The target is a bacterial exodeoxyribonuclease X-like C-terminal domain-containing protein.

Target sequence: MSSNGSPVTGVIDENLVIIDFGKYEGKTVEQIAELDPVFYDRLASEKENGIFAIRRHRDKTFRLYLNPLSMMDH

Starting antibody Fv, numbered sequentially along each chain: VH: QVQLVQSGAEVKKPGASVKVSCKAFGYNFTKHVIHWVRQAPGQGLEWVGWIYPKSGATRYAQKFQGRVTMTRDTSISTAYMELSRLRSDDTAVYYCAREDFFWPLVLDSWGQGTMVTVSS VL: DIQMTQSPSSVSASVGDRVTIACQASQYINEWLNWYQQRPGKAPQLLIYKADTLQSGVPSRFSGSGSGTDFTLTINSLQPEDFATYYCQQSDIVPVTFGGGTKLEIK

All structures and changes in binding here are computed predictions, not laboratory measurements.

Problem: What happens when VH L105→G in CDR-H3 is combined with VL E31→K in CDR-L1 and VL I93→E and V94→E in CDR-L3?

Solution: Predicted affinity is essentially unchanged, and the starting design remains the parent, the best so far on which the next is built. None of the original residues has a steady hold on the target. Of the replacements, only VL E93 grazes it, at K23, while VH F102 loses contact with target H74.

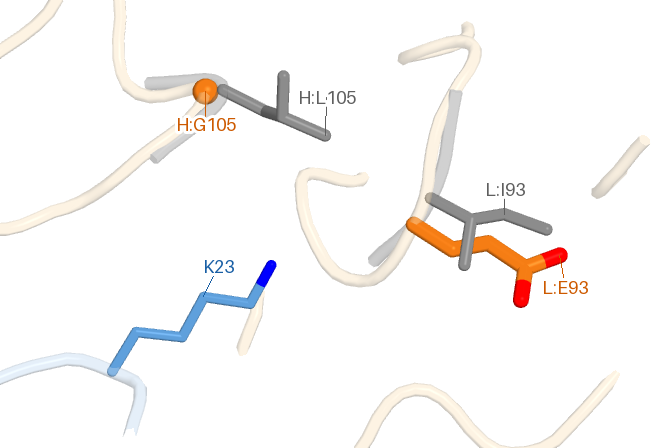
VL I93→E and VH L105→G with target K23, showing old side chains in gray, new ones in orange and target residues in blue. In every panel, a dashed line is a polar contact in that particular model; the text counts only contacts that most of the models share.

Problem: How does a design with VH A57→L in CDR-H2 and VH F102→I in CDR-H3 fare?

Solution: It comes out ahead in the prediction and becomes the parent. VH L57 brushes target V38, which alanine did not reach. VH I102 keeps the hydrophobic contacts with target F21, L66 and M71 but not the one with H74, and VH E99 and D100 lose their bonds to target R42. These contacts do not clearly explain the gain, and neither mutation can be credited alone.

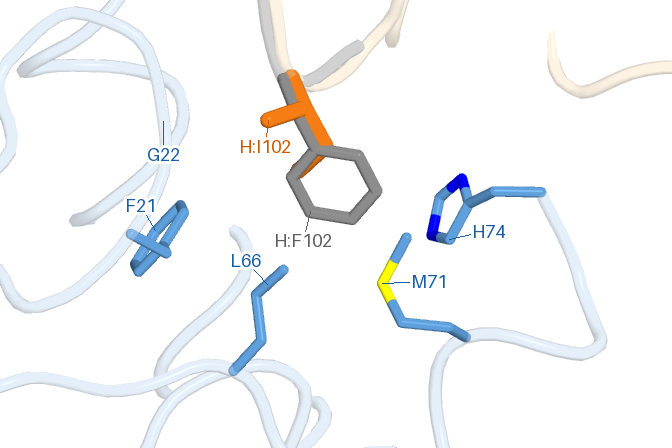
VH F102→I with target F21, G22, L66, M71 and H74.

Problem: What follows from VH K31→R in CDR-H1, VH Y52→M in CDR-H2, and VH D100→G and F101→R in CDR-H3?

Solution: The modelled interface deteriorates sharply, so the parent stays. In the parent, VH K31 pairs with target E46, VH Y52 hydrogen-bonds to target D41, and VH F101 lies against target R42, E46 and their surroundings. Now the antibody shifts: VH R31 pairs with target D73, VH R101 bonds to target S70, and VH M52 meets target R42, S45 and E46. VH I102 leaves target F21 and L66, a loss the new contacts apparently cannot repay.

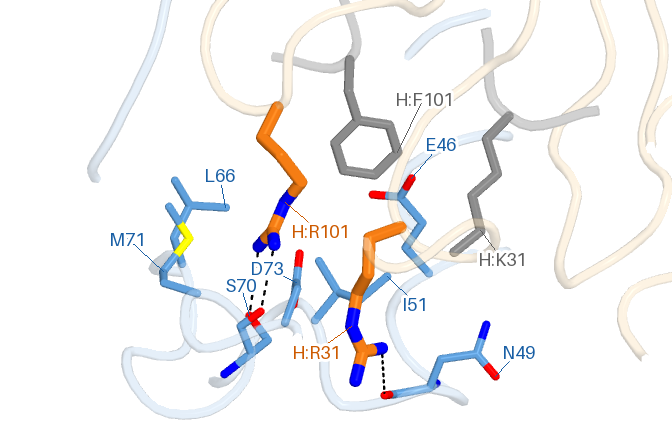
VH F101→R and K31→R with target E46, I51, S70 and D73.

Problem: What if VH K31→R comes with VH Y52→A, L57→V and F101→L?

Solution: Predicted affinity is lower, and the design is set aside. The pose moves again, with VH R31 pairing with target D73 in place of E46. VH A52 and V57 make no lasting contact, and VH L101 retains only target I51. Removing two aromatic rings plausibly loosens the fit along the target helix that carries D41, R42 and E46.

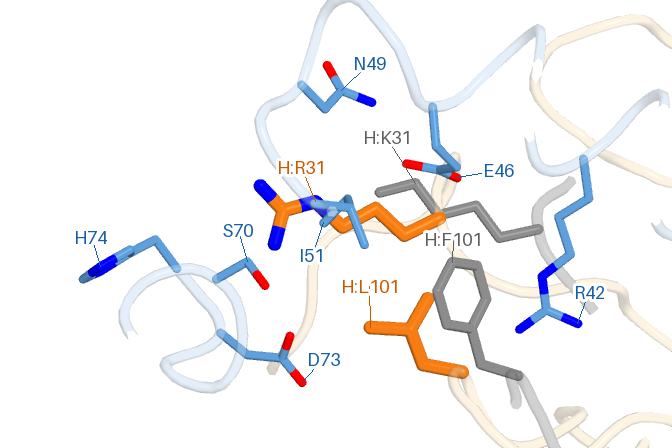
VH K31→R and F101→L with target R42, E46, I51 and D73.

Problem: What is the effect of VH V33→S in CDR-H1 together with VH E99→D, F101→N and W103→Y in CDR-H3?

Solution: The design falls far behind in the prediction and is dropped. In the parent, VH V33, E99 and F101 gather around target R42, while VH W103 covers target G22 and K23. With all four side chains made smaller, the antibody cannot be placed reliably, so no particular contact can be blamed.

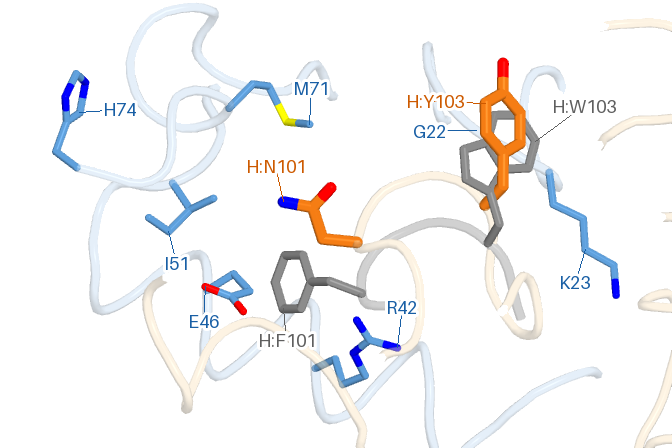
VH F101→N and W103→Y with target G22, K23, R42 and E46.

Problem: How does the interface respond to VH I102→W with VL D92→Y in CDR-L3?

Solution: The pair is expected to hurt binding and is not kept. VH W102 adds target F39, L43 and I51 to the patch isoleucine touched, but neighbouring VH F101 loses target I51 and F52. VL Y92 preserves the backbone hydrogen bond to target K23 while removing a negative charge near that lysine. Either crowding or the lost charge could be responsible.

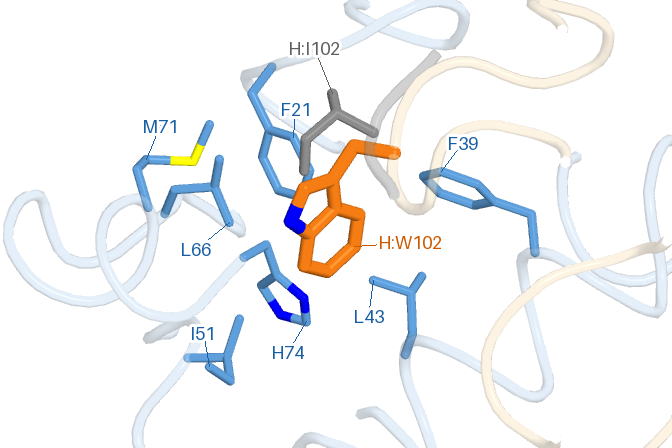
VH I102→W with target F21, F39, L43, I51, L66 and M71.

Problem: What does VH Y52→G do on its own?

Solution: It is predicted to diminish binding greatly, and the parent stands. The tyrosine rests against target V38 and D41 and hydrogen-bonds to the latter, whereas with glycine no dependable pose emerges. This single mutation shows that the position matters, probably through the ring's fit against the helix, though glycine may also loosen CDR-H2.

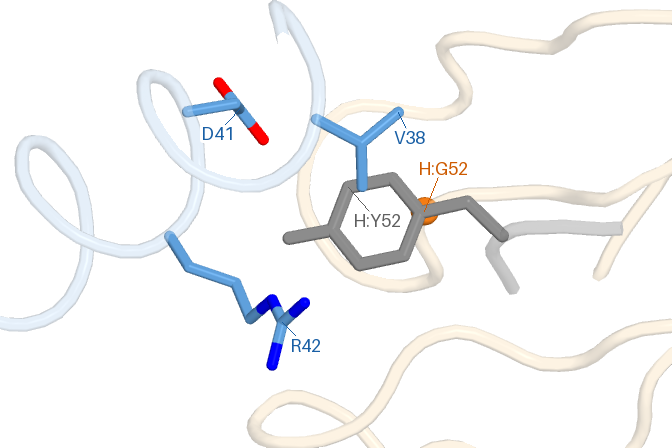
VH Y52→G with target V38, D41 and R42.

Problem: Where does a design with VH Y52→R and, in CDR-H3, VH P104→I land?

Solution: It lands far behind the parent in the prediction and is discarded. Arginine could in principle pair with target D41, but no convincing complex forms. The design gives up both the tyrosine on the helix and the proline that sits against target K23 and Y24, so their effects cannot be separated here.

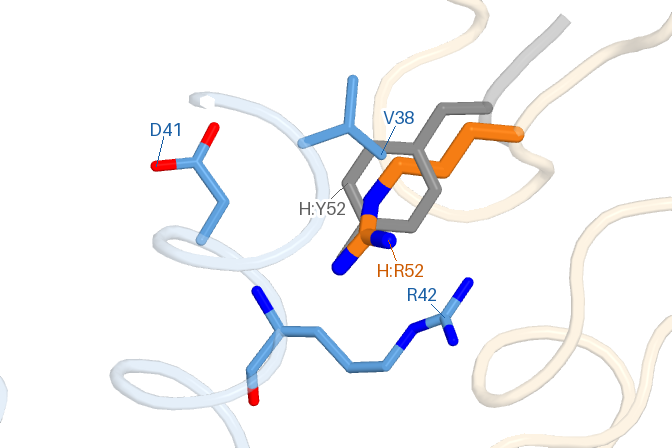
VH Y52→R with target V38, D41 and R42.

Problem: What comes of VH P104→S alone?

Solution: Predicted affinity is much lower, so proline stays. The serine design has no trustworthy placement on the target. Proline offers target K23 and Y24 a compact nonpolar ring and restricts the backbone of CDR-H3, and a flexible, polar serine probably does neither job.

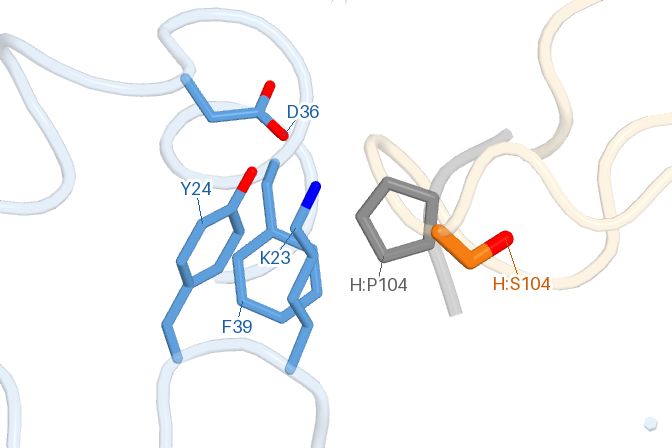
VH P104→S overlaid on the parent's pose, with target K23, Y24, D36 and F39.

Problem: How does VL W32→D in CDR-L1 affect the design?

Solution: The modelled interface deteriorates, and the mutation is left out. Tryptophan lies along target K23, whereas aspartate hardly reaches it despite its opposite charge. This lysine seems to prefer a broad aromatic face, which can support both its hydrocarbon stem and its charged tip.

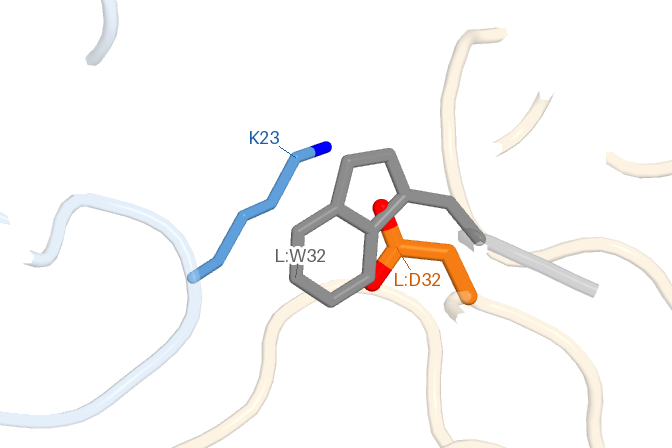
VL W32→D with target K23.

Problem: What happens with the adjacent mutations VH D100→V and F101→T?

Solution: The design comes out behind in the prediction, leaving the parent in place. VH V100 now supplies a backbone hydrogen bond to target R42, as VH F101 did, but VH T101 only skims target F39 and R42. Losing the ring's broad contact is a likely cost, which new polar contacts from VH K54 and E99 do not appear to offset.

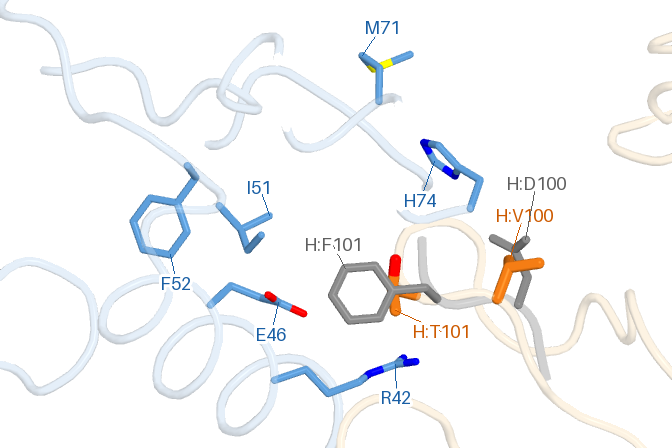
VH F101→T and D100→V with target R42, E46, I51, F52 and H74.

Problem: What does VH E99→Q do by itself?

Solution: It is expected to hurt, so glutamate is retained. VH E99 touches target R42 only lightly in this parent, and glutamine loses even that, while the backbone bond from VH K31 to the same arginine disappears. Since the two side chains are similar in size, negative charge near target R42 probably matters.

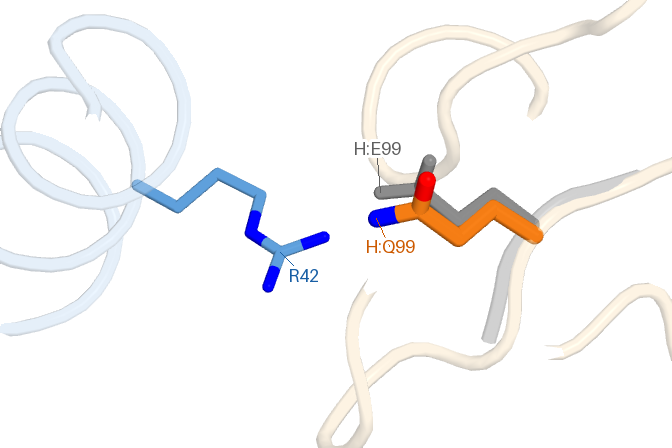
VH E99→Q with target R42.

Problem: How does a design carrying only VH V33→D fare?

Solution: Predicted affinity drops steeply, and the parent is kept. Valine makes glancing contact with target V38 and R42, and the aspartate design finds no reliable pose. An acid near target R42 is therefore not always welcome; here it may be too enclosed to stay hydrated, or may repel VH E99.

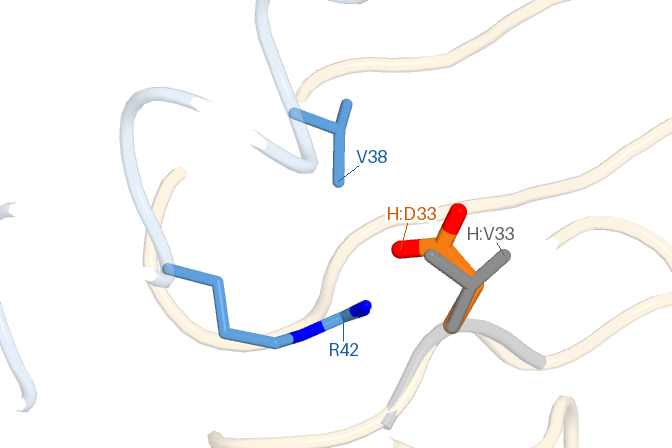
VH V33→D overlaid on the parent's pose, with target V38 and R42.

Problem: What results from VH I102→F with VL W32→F, VL T53→I in CDR-L2 and VL V96→L in CDR-L3?

Solution: The modelled interface improves, making this design the parent. The restored VH F102 contacts target F21 and L66, trades M71 for H74, and forms a backbone-to-backbone hydrogen bond with target K23. VL F32 keeps an aromatic face on that lysine, while VL positions 53 and 96 remain out of steady contact. VH Y52 and E99 gain a hold on target R42, and VH P104 reaches target F39, although VH F101 loses target I51 and F52. The gain may reflect an overall resettling and cannot be assigned to one mutation.

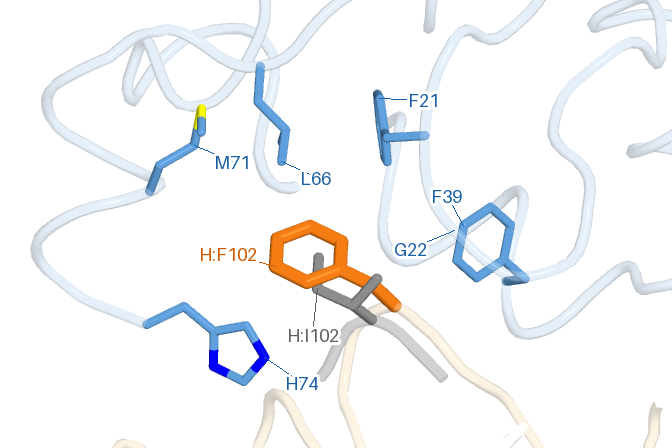
VH I102→F with target F21, F39, L66, M71 and H74.

Problem: What does VH L105→G do alone in this parent?

Solution: It is predicted to boost binding and is carried forward. Leucine only grazes target K23 and glycine makes no steady contact, so the contacts do not explain the gain. Glycine may let CDR-H3 settle more comfortably. If so, context matters, because the same mutation brings no net change in the first design, with a different parent and three companions.

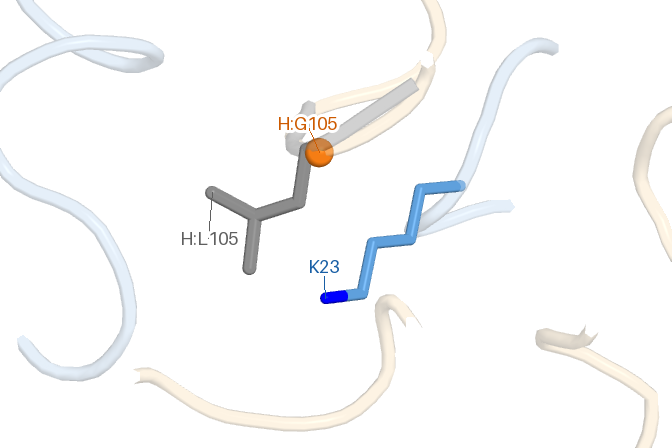
VH L105→G with target K23.

Problem: What is the effect of pairing VH Y52→Q with VL F32→M?

Solution: Predicted affinity is far lower, and neither is adopted. VL M32 still lies against target K23, but VH Q52 keeps only target V38, losing D41 and R42. The salt bridge from VH K54 to target D41 also breaks. The contacts point toward the tyrosine's loss, though the methionine may contribute.

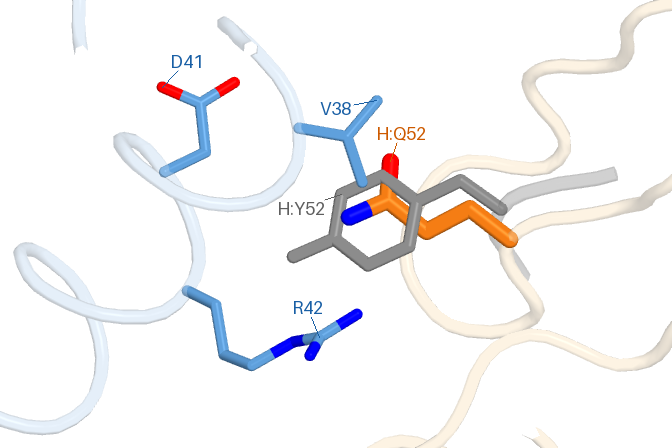
VH Y52→Q with target V38, D41 and R42.

Problem: How does VH F102→L compare with the parent?

Solution: The two are about level in the prediction, so phenylalanine stays. Leucine preserves the contacts with target F21 and L66 and the backbone bond to target K23, although VH Y52 slips off target R42. This patch appears to accept a hydrophobic side chain with or without a ring.

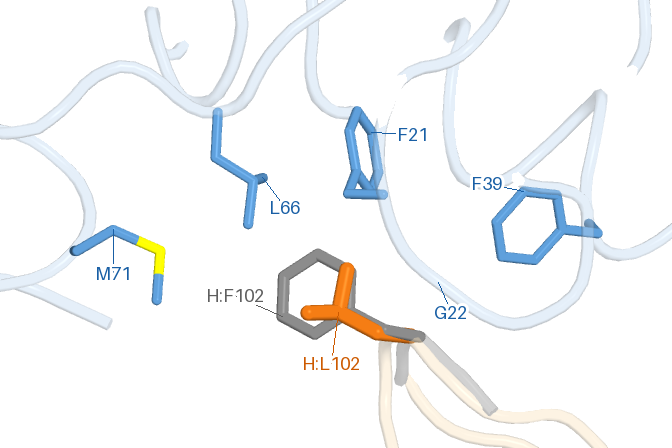
VH F102→L with target F21, G22, F39, L66 and M71.

Problem: What follows from VH Y52→D?

Solution: The mutation is predicted to diminish binding and is not kept. Aspartate forms a salt bridge with target R42 but gives up the tyrosine's contacts with target V38 and D41, and VH K54 loses its pairing with D41. The new charge pair seems a poor exchange for the ring and its hydrogen bond.

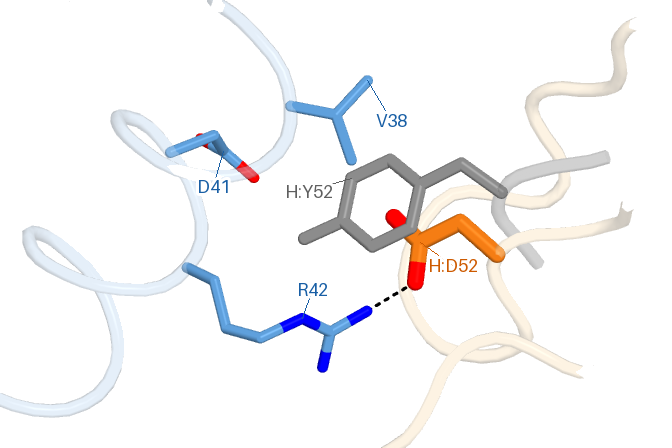
VH Y52→D with target V38, D41 and R42.

The best design overall carries VH A57→L and L105→G with VL W32→F, T53→I and V96→L, and has its original phenylalanine back at VH 102. It comes out far ahead of the start in the prediction, with moderate confidence in the modelled interface.

Final design: VH: QVQLVQSGAEVKKPGASVKVSCKAFGYNFTKHVIHWVRQAPGQGLEWVGWIYPKSGLTRYAQKFQGRVTMTRDTSISTAYMELSRLRSDDTAVYYCAREDFFWPGVLDSWGQGTMVTVSS VL: DIQMTQSPSSVSASVGDRVTIACQASQYINEFLNWYQQRPGKAPQLLIYKADILQSGVPSRFSGSGSGTDFTLTINSLQPEDFATYYCQQSDIVPLTFGGGTKLEIK

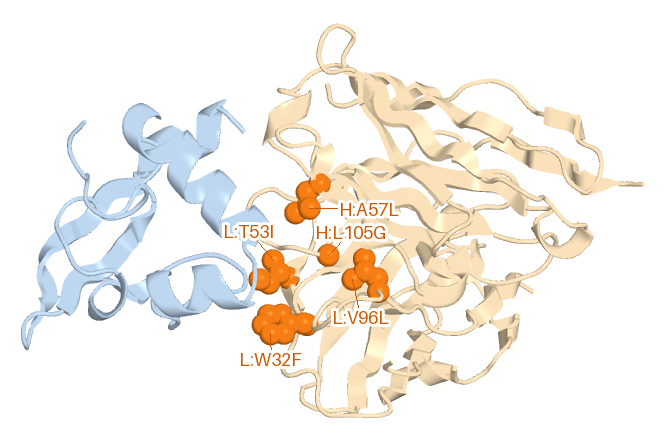
The whole final complex, with the target in pale blue, the binder in pale orange and side chains that differ from the start as orange spheres.

Along the target helix, the predictions favor aromatic rings flanked by complementary charges. That means tyrosine at VH 52 against target V38, D41 and R42, and phenylalanine at VH 101 against target R42 and E46. Around them, VH K31, K54 and E99 pair with target E46, D41 and R42 respectively, and VH W50 meets target V38.

At the target loop from F21 to Y24, they favor a moderately sized hydrophobic residue such as phenylalanine or leucine at VH 102, proline at VH 104 and, in the final setting, glycine at VH 105. Target K23 is best served by an aromatic residue at VL 32, alongside VH W103 and backbone hydrogen bonds from VL S91 and D92.

The predictions argue against replacing VH Y52 or P104, neutralizing VH E99, or putting aspartate at VH 33 or VL 32 simply because a positive target residue is near. Replacing VH F101 or enlarging VH 102 to tryptophan also looks unfavorable, though that evidence comes only from combined mutations.